A binding site that puts greasy strand residues beside a charged loop poses two chemical problems at once. The binder has to cover valine, methionine and tyrosine side chains closely enough to displace water, while leaving an arginine and the loop's polar backbone with suitable partners. The site in this case belonged to a bacterial monooxygenase, and the binder was a nanobody. All structures and binding outcomes described here came from computational prediction, and none was measured in an experiment.

Target sequence: MSTPAISADSKVAMVLMKSEEADATIDVLQVDQPDVKIVDRGPYWYLEHPSEIRVDMARVSQEMGGKDITIGQWLVVMTTFVGRAETDDNSFRVTSEMLELNDPVPAAAS

Starting nanobody: QLQLVESGGGLVQAGGSMRLSCAASGTIANYAMGWHRQAPGKQRELVAKIFLINTDYDDSVKGRFTISRDNTKNTVYLQMNSLKVEDTAVYYCAAENPFRADLVYWGQGTQVTVSS

Modelled complex:
């Protein structure tokens, strides 16, 4: 029987300080990734998923009534995370996948 | 690992004020710090929690209690004003790691008794 170390310990997590931006993110994730576990911790939200959490700034802006939000503004409320983070101008993504070096695009994320 | 020691409890008249302190054995900057209380015959309940600049309070203490922290002293405070007999309880300090919130460190508690 093989050791289940990969699946048993793999997860991604994210902490959002409660704010208009964070609350909108919760609403987006309930639609776009309904399997993300969302826990109200009082002053912050705790999010976890076995493999991936994705946040698209356009979707967050839509939940805020069309109010513009940049990735930089959003990152102020995303205080910390567990996993491999990837960002571009419009999105944040955290994954449990470990990448070896020499991956051209994910190497910036490793 | 992280050890927490509460102090500042005691006897106070209703309407009075009291400040509790919680000294930690190490850095608290990355923890969500909280105060809980347990009255005789009741379950332990959250009173106040602080994480970075955000705070959260039980409705029964809003406007009367203030949680604060001094990361340079590794200390968390609970300022309690307008105390009521119903605030009588053992008050516990708690440290919650946001990513491992199944691991909460607790102090041993300090008694607060509010007399009428």
């Amino acid at each position: 029987m093989s050791t289940p170390a990969i699946s048993a310990d793999s997860k991604v997590a994210m902490v959002l300080m409660k704010s208009e931006e964070a609350d909108a993110t919760i609403d987006v994730l309930q639609v776009d990734q309904p399997d993300v576990k969302i826990v109200d911790r009082g002053p912050y939200w705790y999010l976890e998923h076995p493999s991936e959490i994705r946040v698209d700034m356009a979707r967050v802006s839509q939940e805020m009534g069309g109010k513009d939000i940049t990735i930089g503004q959003w990152l102020v409320v995303m205080t910390t995370f567990v996993g491999r983070a990837e960002t571009d101008d419009n999105s944040f993504r955290v994954t449990s996948e470990m990448l070896e070096l020499n991956d051209p695009v994910p190497a910036a994320a490793s | 690992q992280l050890q927490l020691v509460e102090s500042g409890g005691g006897l106070v008249q209703a309407g009075g004020s009291m400040r509790l302190s919680c000294a930690a054995s190490g850095t608290i900057a990355n923890y969500a710090m909280g105060w809980h209380r347990q009255a005789p015959g009741k379950q332990r309940e959250l009173v106040a929690k602080i994480f970075l600049i955000n705070t959260d309070y039980d409705d029964s203490v809003k406007g009367r209690f203030t949680i604060s922290r001094d990361n340079t002293k590794n200390t968390v405070y609970l300022q309690m004003n307008s105390l009521k007999v119903e605030d009588t309880a053992v008050y516990y300090c708690a440290a919650e790691n946001p990513f491992r919130a199944d691991l909460v460190y607790w102090g041993q508690g300090t008694q607060v008794t509010v007399s009428s």

Residues were numbered sequentially along each chain, without an antibody numbering scheme. In the starting model, the nanobody's CDR2 lay across the target's V15 and M17 and the loop from R41 to P43. CDR3 reached the target's R41, Y44 and the stretch from T80 to V82, and A32 of CDR1 also rested on Y44. Each step edited the running best, initially this starting design, and was judged against it.

The first step changed E to W at position 96, in CDR3, and the predicted effect was strongly negative. The glutamate had formed a salt bridge with the target's R41 and a hydrogen bond with its Y44. With tryptophan, the nanobody could not be placed reliably, so there were no new contacts to read. A bulky, uncharged ring probably made a poor substitute for a carboxylate beside these partners.

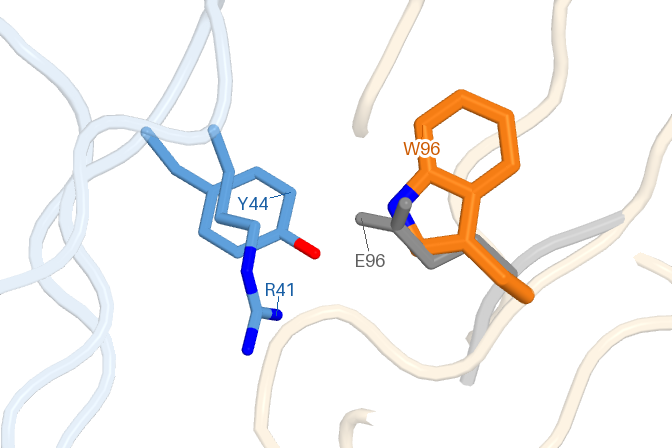
E to W at position 96, laid onto the earlier pose, with the old side chain in gray, the new one in orange and target residues R41 and Y44 in blue. In every panel, a dashed line is a polar contact in that particular model; the text follows the consensus of the predictions, so the two can differ.

Changing I to L at position 50, in CDR2, left the modelled interaction essentially unchanged. Both isomers only grazed the target's P43, so moving a methyl branch apparently altered little at the interface. The starting design remained the running best.

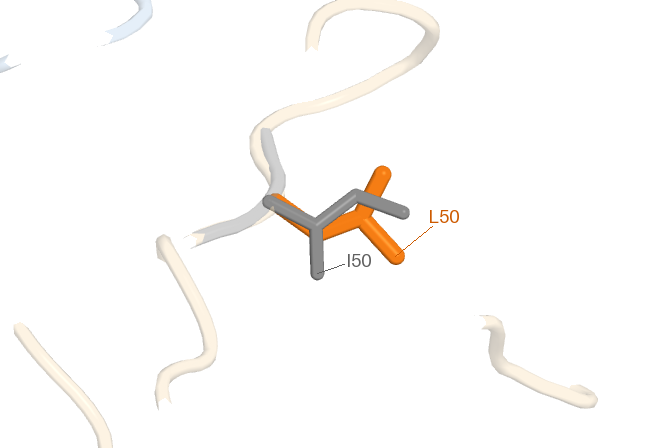
I to L at position 50, with no target residue near enough to be drawn.

The next step paired N to D at position 54 with E to Q at position 96, and the modelled interaction got far weaker. The binder's N54 had rested against the target's M17 and P43 and hydrogen bonded to the backbone of K18 and P43. No dependable arrangement emerged for the variant. Both edits preserved shape while changing charge: aspartate lacked the amide's hydrogen bond donor, and glutamine could not form a salt bridge with the target's R41. Either or both could have been responsible.

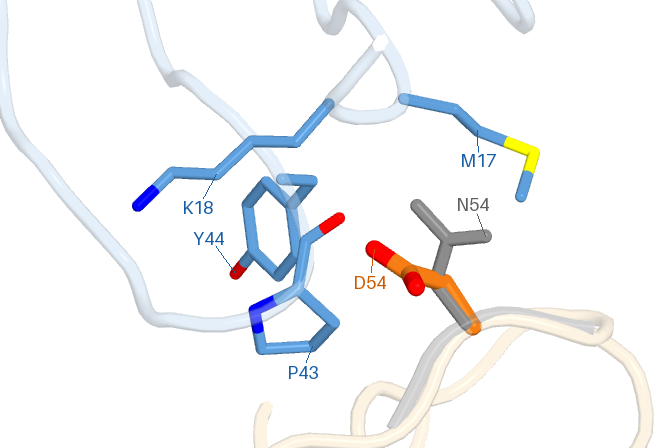
N to D at position 54, laid onto the earlier pose beside target residues M17, K18, P43 and Y44.

K to W at position 49, together with N to F at position 54, had a large negative predicted effect. Both original CDR2 residues had touched the target's P43 and hydrogen bonded to its backbone, the lysine at R41. The variant had no trustworthy binding geometry, perhaps because two aromatic rings crowded a surface that slimmer polar side chains had fitted.

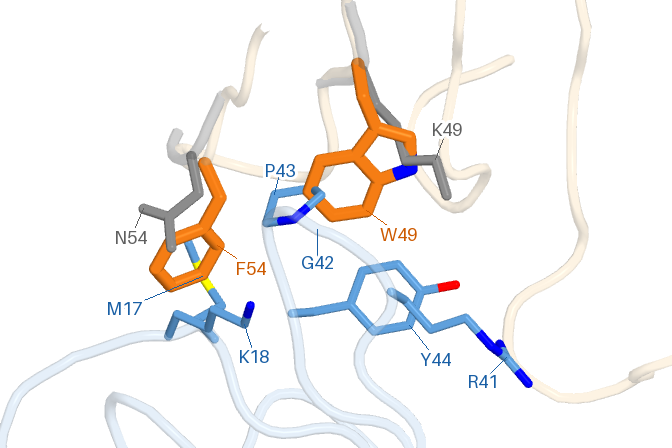
K to W at position 49 and N to F at position 54, laid onto the earlier pose near target residues M17, K18 and R41 to Y44.

With E to R at position 96, the modelled interaction became much weaker. The nanobody's placement was uncertain, but charge reversal offered a likely explanation, since the salt bridge partner of the target's R41 had become a second arginine.

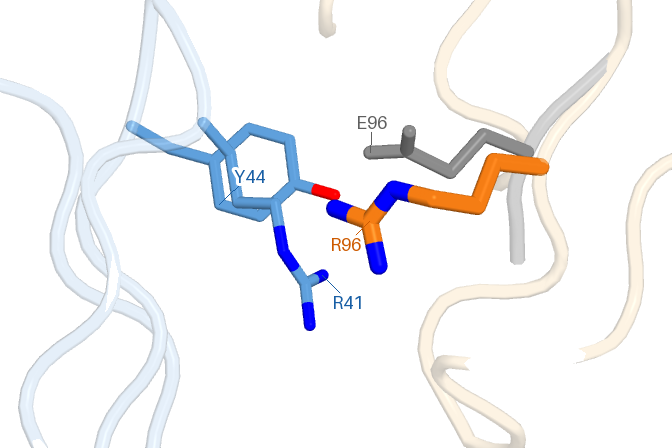
E to R at position 96, laid onto the earlier pose beside target residues R41 and Y44.

Another step combined I to Y at position 50 with A to S at position 101, and its predicted effect was sharply negative. The original residues had only brushed the target, isoleucine at P43 and the CDR3 alanine at R41, yet the variant yielded no convincing complex. Such faint contacts did not explain the result.

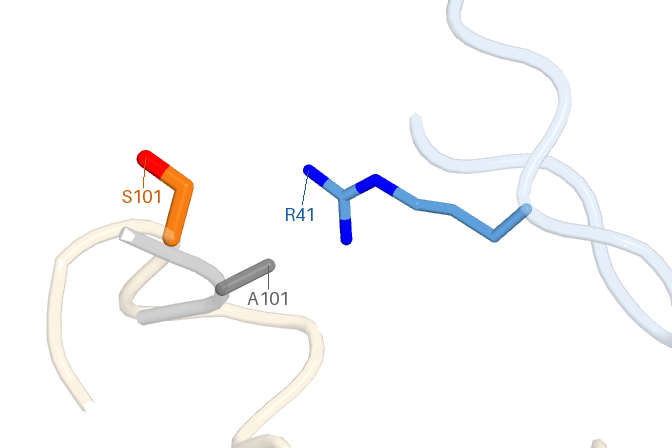
A to S at position 101, laid onto the earlier pose next to target residue R41.

N to M at position 54 weakened the modelled interaction. Methionine still lay against the target's M17 and P43, but the hydrogen bonds to the target backbone disappeared, and the binder's L52 lost contact with M17. The longer side chain may have disturbed its neighbor's packing.

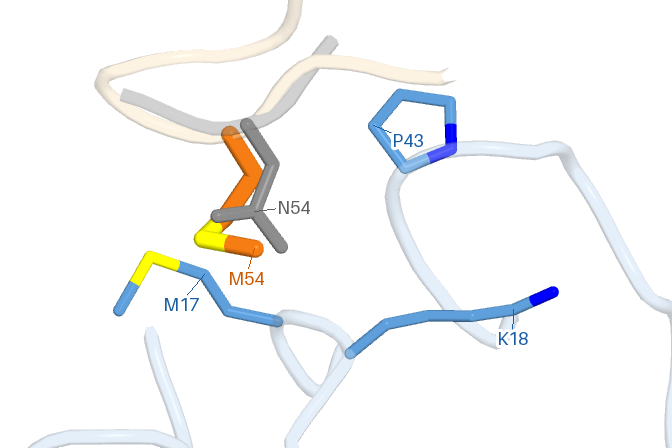
N to M at position 54, with target residues M17, K18 and P43.

I to T at position 53, in CDR2, strengthened the modelled interaction. Isoleucine had packed against the target's M17, whereas threonine hardly reached it, so added contact was not the explanation. A smaller, more polar residue may simply have suited this edge of the interface. The variant with T53 became the running best.

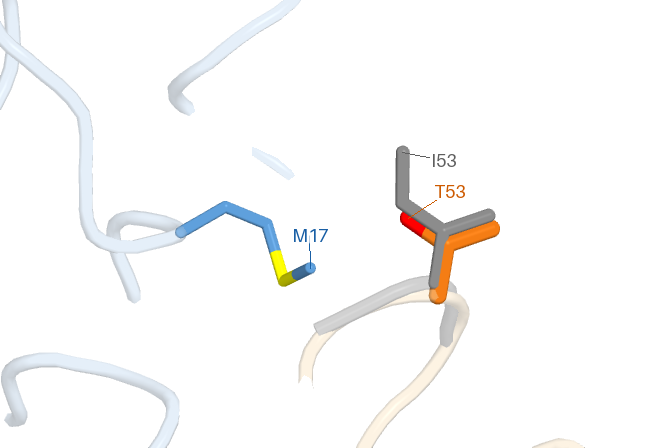
I to T at position 53, with target residue M17.

In CDR3, the edit of F to I at position 99 had a positive predicted effect. In the running best, phenylalanine had contacted the target's A13, V15, Y46, T80, F81 and V82. Isoleucine gave up Y46, added M14 and kept the rest, suggesting that a compact branched side chain could cover this largely nonpolar patch without an aromatic ring. I99 was carried forward alongside T53.

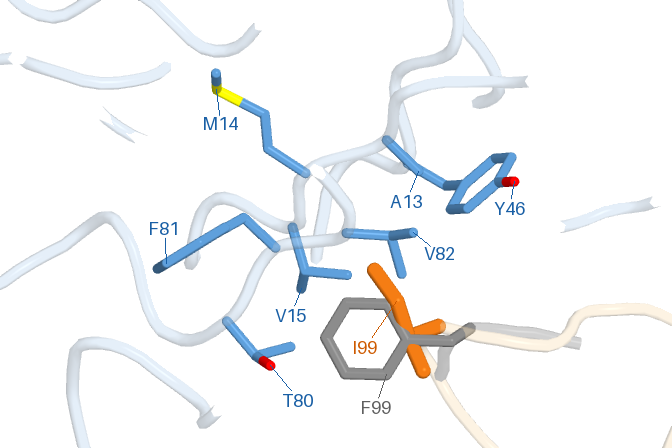
F to I at position 99, with the old binder laid onto the new pose among target residues A13 to V15, Y46 and T80 to V82.

When the edit was F to R at position 51, the modelled interaction got far weaker. This CDR2 phenylalanine had bridged the target's V15, M17, P43 and Y44. The arginine variant found no reliable position, plausibly because burying a charge among those hydrophobic groups was too costly.

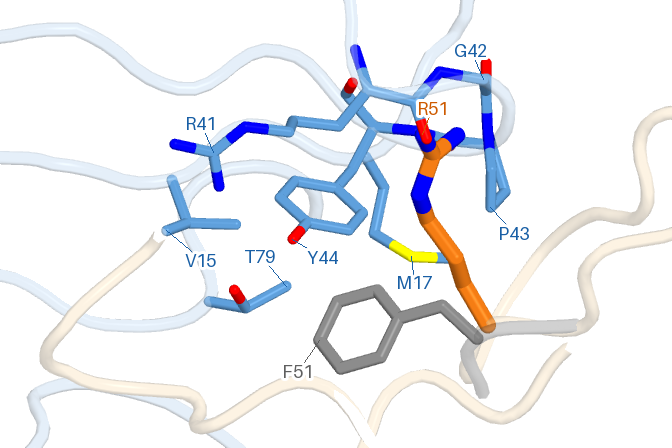
F to R at position 51, laid onto the earlier pose among target residues including V15, M17, P43 and Y44.

N to F at position 54, now on its own, had a strongly negative predicted effect. The ring touched the target's M17 but lost asparagine's contact with P43 and its backbone hydrogen bonds. The binder's F51 also came away from V15 and P43, and a new backbone hydrogen bond from the binder's R100 to the target's R41 did not compensate. As with methionine, bulk here seemed to dislodge other parts of CDR2.

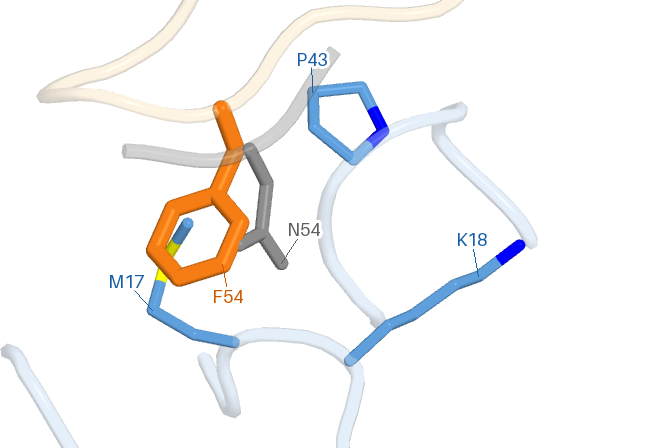
N to F at position 54, with target residues M17, K18 and P43.

The following step joined N to A at position 54 with P to V at position 98, and the modelled interaction got stronger. Alanine stayed against the target's M17 and P43 without asparagine's hydrogen bonds, so those bonds were dispensable, at least in this pairing. In CDR3, valine kept proline's contact with the target's Y44, reached V15 and made a backbone hydrogen bond to R41.

Elsewhere, the binder's F51, D56 and A101 gained packing against the target's T79, P43 and R41 respectively, while I99 drew back from the target's A13, M14 and F81. Neither edit was tested alone, so the credit could not be divided. Both A54 and V98 entered the running best.

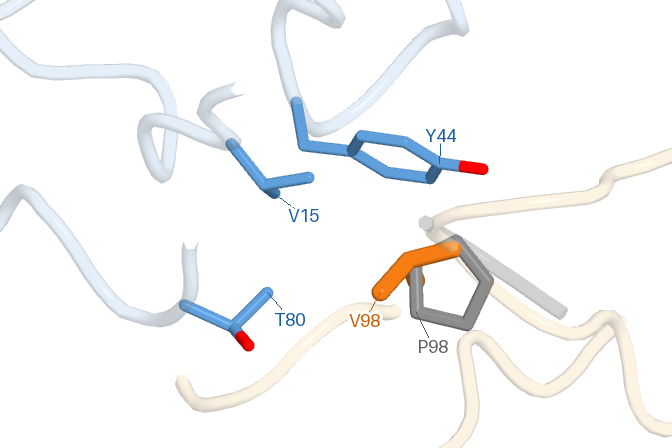
P to V at position 98, with target residues V15, Y44 and T80.

For I to F at position 50, the predicted effect was negative. Like isoleucine, phenylalanine only skimmed the target's P43, leaving the result unexplained by contacts. Since leucine had been tolerated earlier, the ring may have fitted less well within the nanobody itself.

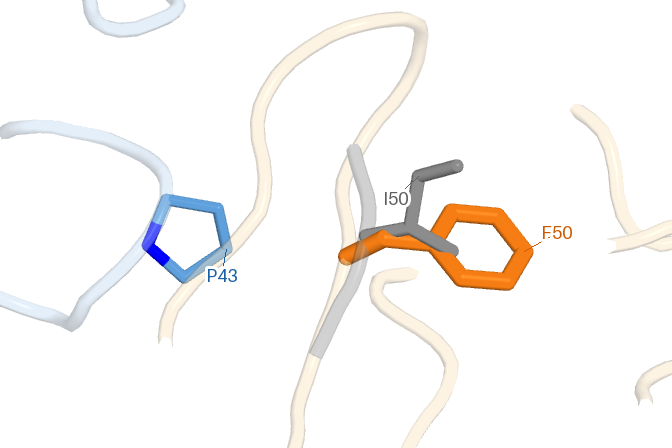
I to F at position 50, with target residue P43.

The modelled interaction got weaker with V to M at position 98. Methionine retained the packing against the target's V15 and Y44 and the backbone hydrogen bond to R41, so no lost contact accounted for the difference. One possibility was the greater cost of holding a long, flexible side chain still.

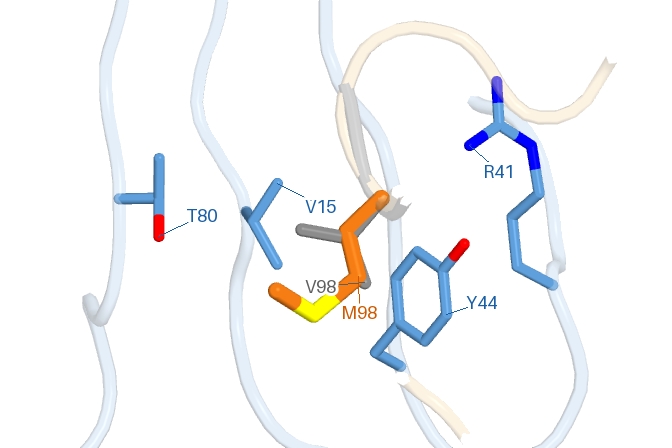
V to M at position 98, with target residues V15, R41, Y44 and T80.

Changing A to P at position 101 had a negative predicted effect. Proline kept alanine's packing against the target's R41, added a backbone hydrogen bond to it and reached Y46. The binder's E96 also regained a salt bridge with R41, absent from the running best, and packed against Y44. However, the binder's F51 lost the target's M17, and V98 lost its backbone hydrogen bond to R41. The new contacts may have come at the expense of more useful ones.

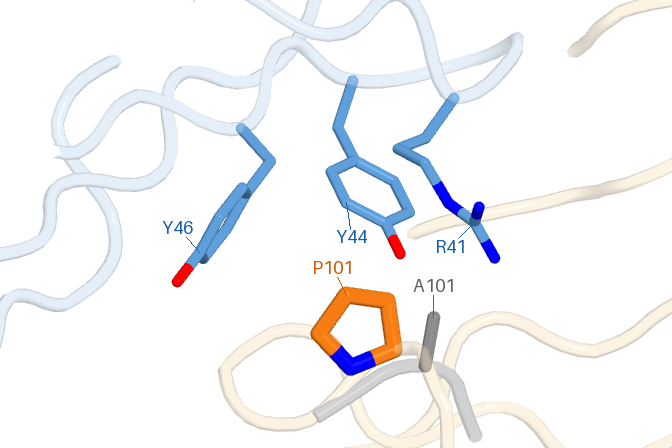
A to P at position 101, with target residues R41, Y44 and Y46.

D to P at position 56, in CDR2, made the modelled interaction much weaker. Proline lay against the target's G42 and P43 just as aspartate had, but the binder's F51 and A54 both separated from the target's M17. Proline's constrained backbone probably reshaped CDR2, with consequences beyond the edited residue.

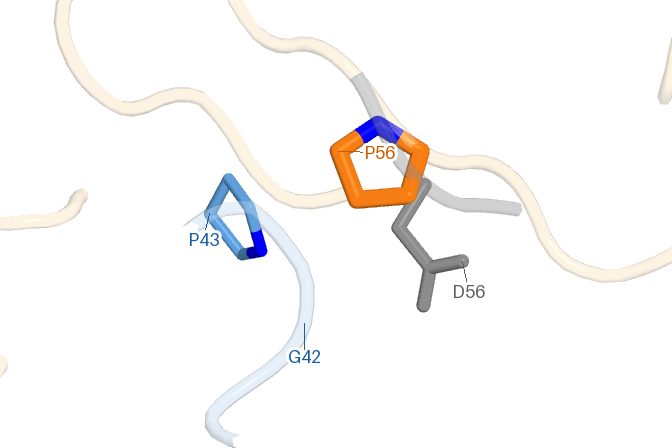
D to P at position 56, with target residues G42 and P43.

F to H at position 51 came with I to D at position 99, and the predicted effect was strongly negative. The phenylalanine had covered the target's V15, M17, P43, Y44 and T79, and the isoleucine had covered T80 and V82. No credible complex was obtained. Both edits put polar groups where hydrocarbon had met the target, a likely liability, although their separate costs were unknown.

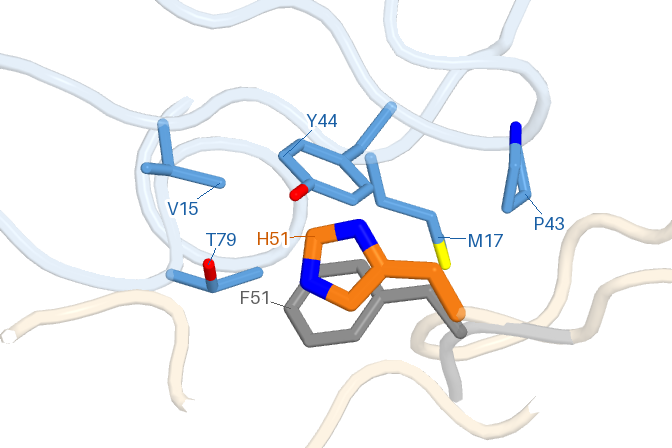
F to H at position 51, laid onto the earlier pose among target residues V15, M17, P43, Y44 and T79.

Combining A to V at position 32 with I to F at position 99 left the modelled interaction far weaker. Alanine had sat against the target's Y44 and isoleucine against T80 and V82, but the variant could not be positioned with confidence. Earlier designs had accommodated F99, which cast some suspicion on crowding by valine, though phenylalanine might also have fitted poorly beside the newer V98.

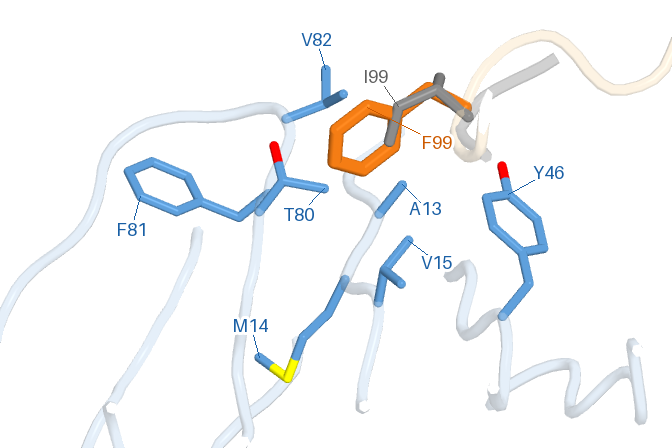
I to F at position 99, laid onto the earlier pose near target residues A13 to V15, Y46 and T80 to V82.

K to F at position 49, paired with I to N at position 50, had a large negative predicted effect. Phenylalanine's side chain could not replace lysine's hydrogen bond to the backbone of the target's R41, and asparagine made a nonpolar position near the target's P43 polar. With no reliable placement of the variant, the two effects could not be separated.

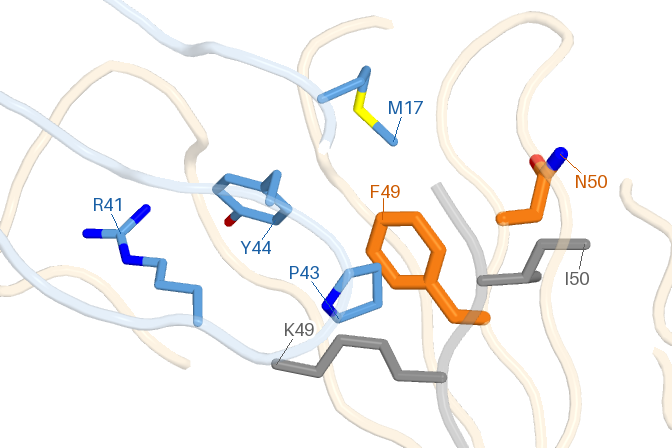
K to F at position 49 and I to N at position 50, with target residues M17, R41, P43 and Y44.

The best design overall carried I to T at position 53, N to A at position 54, P to V at position 98 and F to I at position 99. Its modelled interaction was far stronger than that of the starting nanobody, and its interface was predicted with confidence.

Final nanobody: QLQLVESGGGLVQAGGSMRLSCAASGTIANYAMGWHRQAPGKQRELVAKIFLTATDYDDSVKGRFTISRDNTKNTVYLQMNSLKVEDTAVYYCAAENVIRADLVYWGQGTQVTVSS

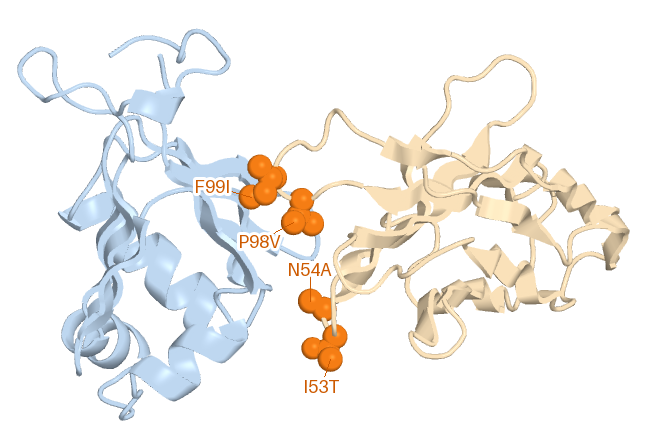
The whole final complex, with the target in pale blue, the binder in pale orange and the side chains that differ from the start as orange spheres.

Against this target, the predictions favored a hydrophobic center surrounded by compact side chains. The binder's F51 spanned the target's V15, M17, P43, Y44 and T79, supported by L52 on M17 and T79. Branched aliphatic residues suited CDR3, with V98 against the target's V15 and Y44 and I99 against T80 and V82. Threonine was preferred to isoleucine at position 53, and position 54 appeared to need a small side chain. The best design also kept K49 hydrogen bonded to the target's R41 backbone, E96 hydrogen bonded to Y44, D56 against G42 and P43, and alanines at positions 32 and 101.

The predictions disfavored long or aromatic side chains at position 54, arginine at 51, tryptophan or arginine at 96, phenylalanine at 50, methionine at 98 and proline at 56 or 101. Aromatic residues at 49, valine at 32 and aspartate at 99 were also suspect, though seen only in paired edits. Overall, the favored binder kept CDR2 seated across the target's M17 and P43 while offering polar partners to R41 and Y44.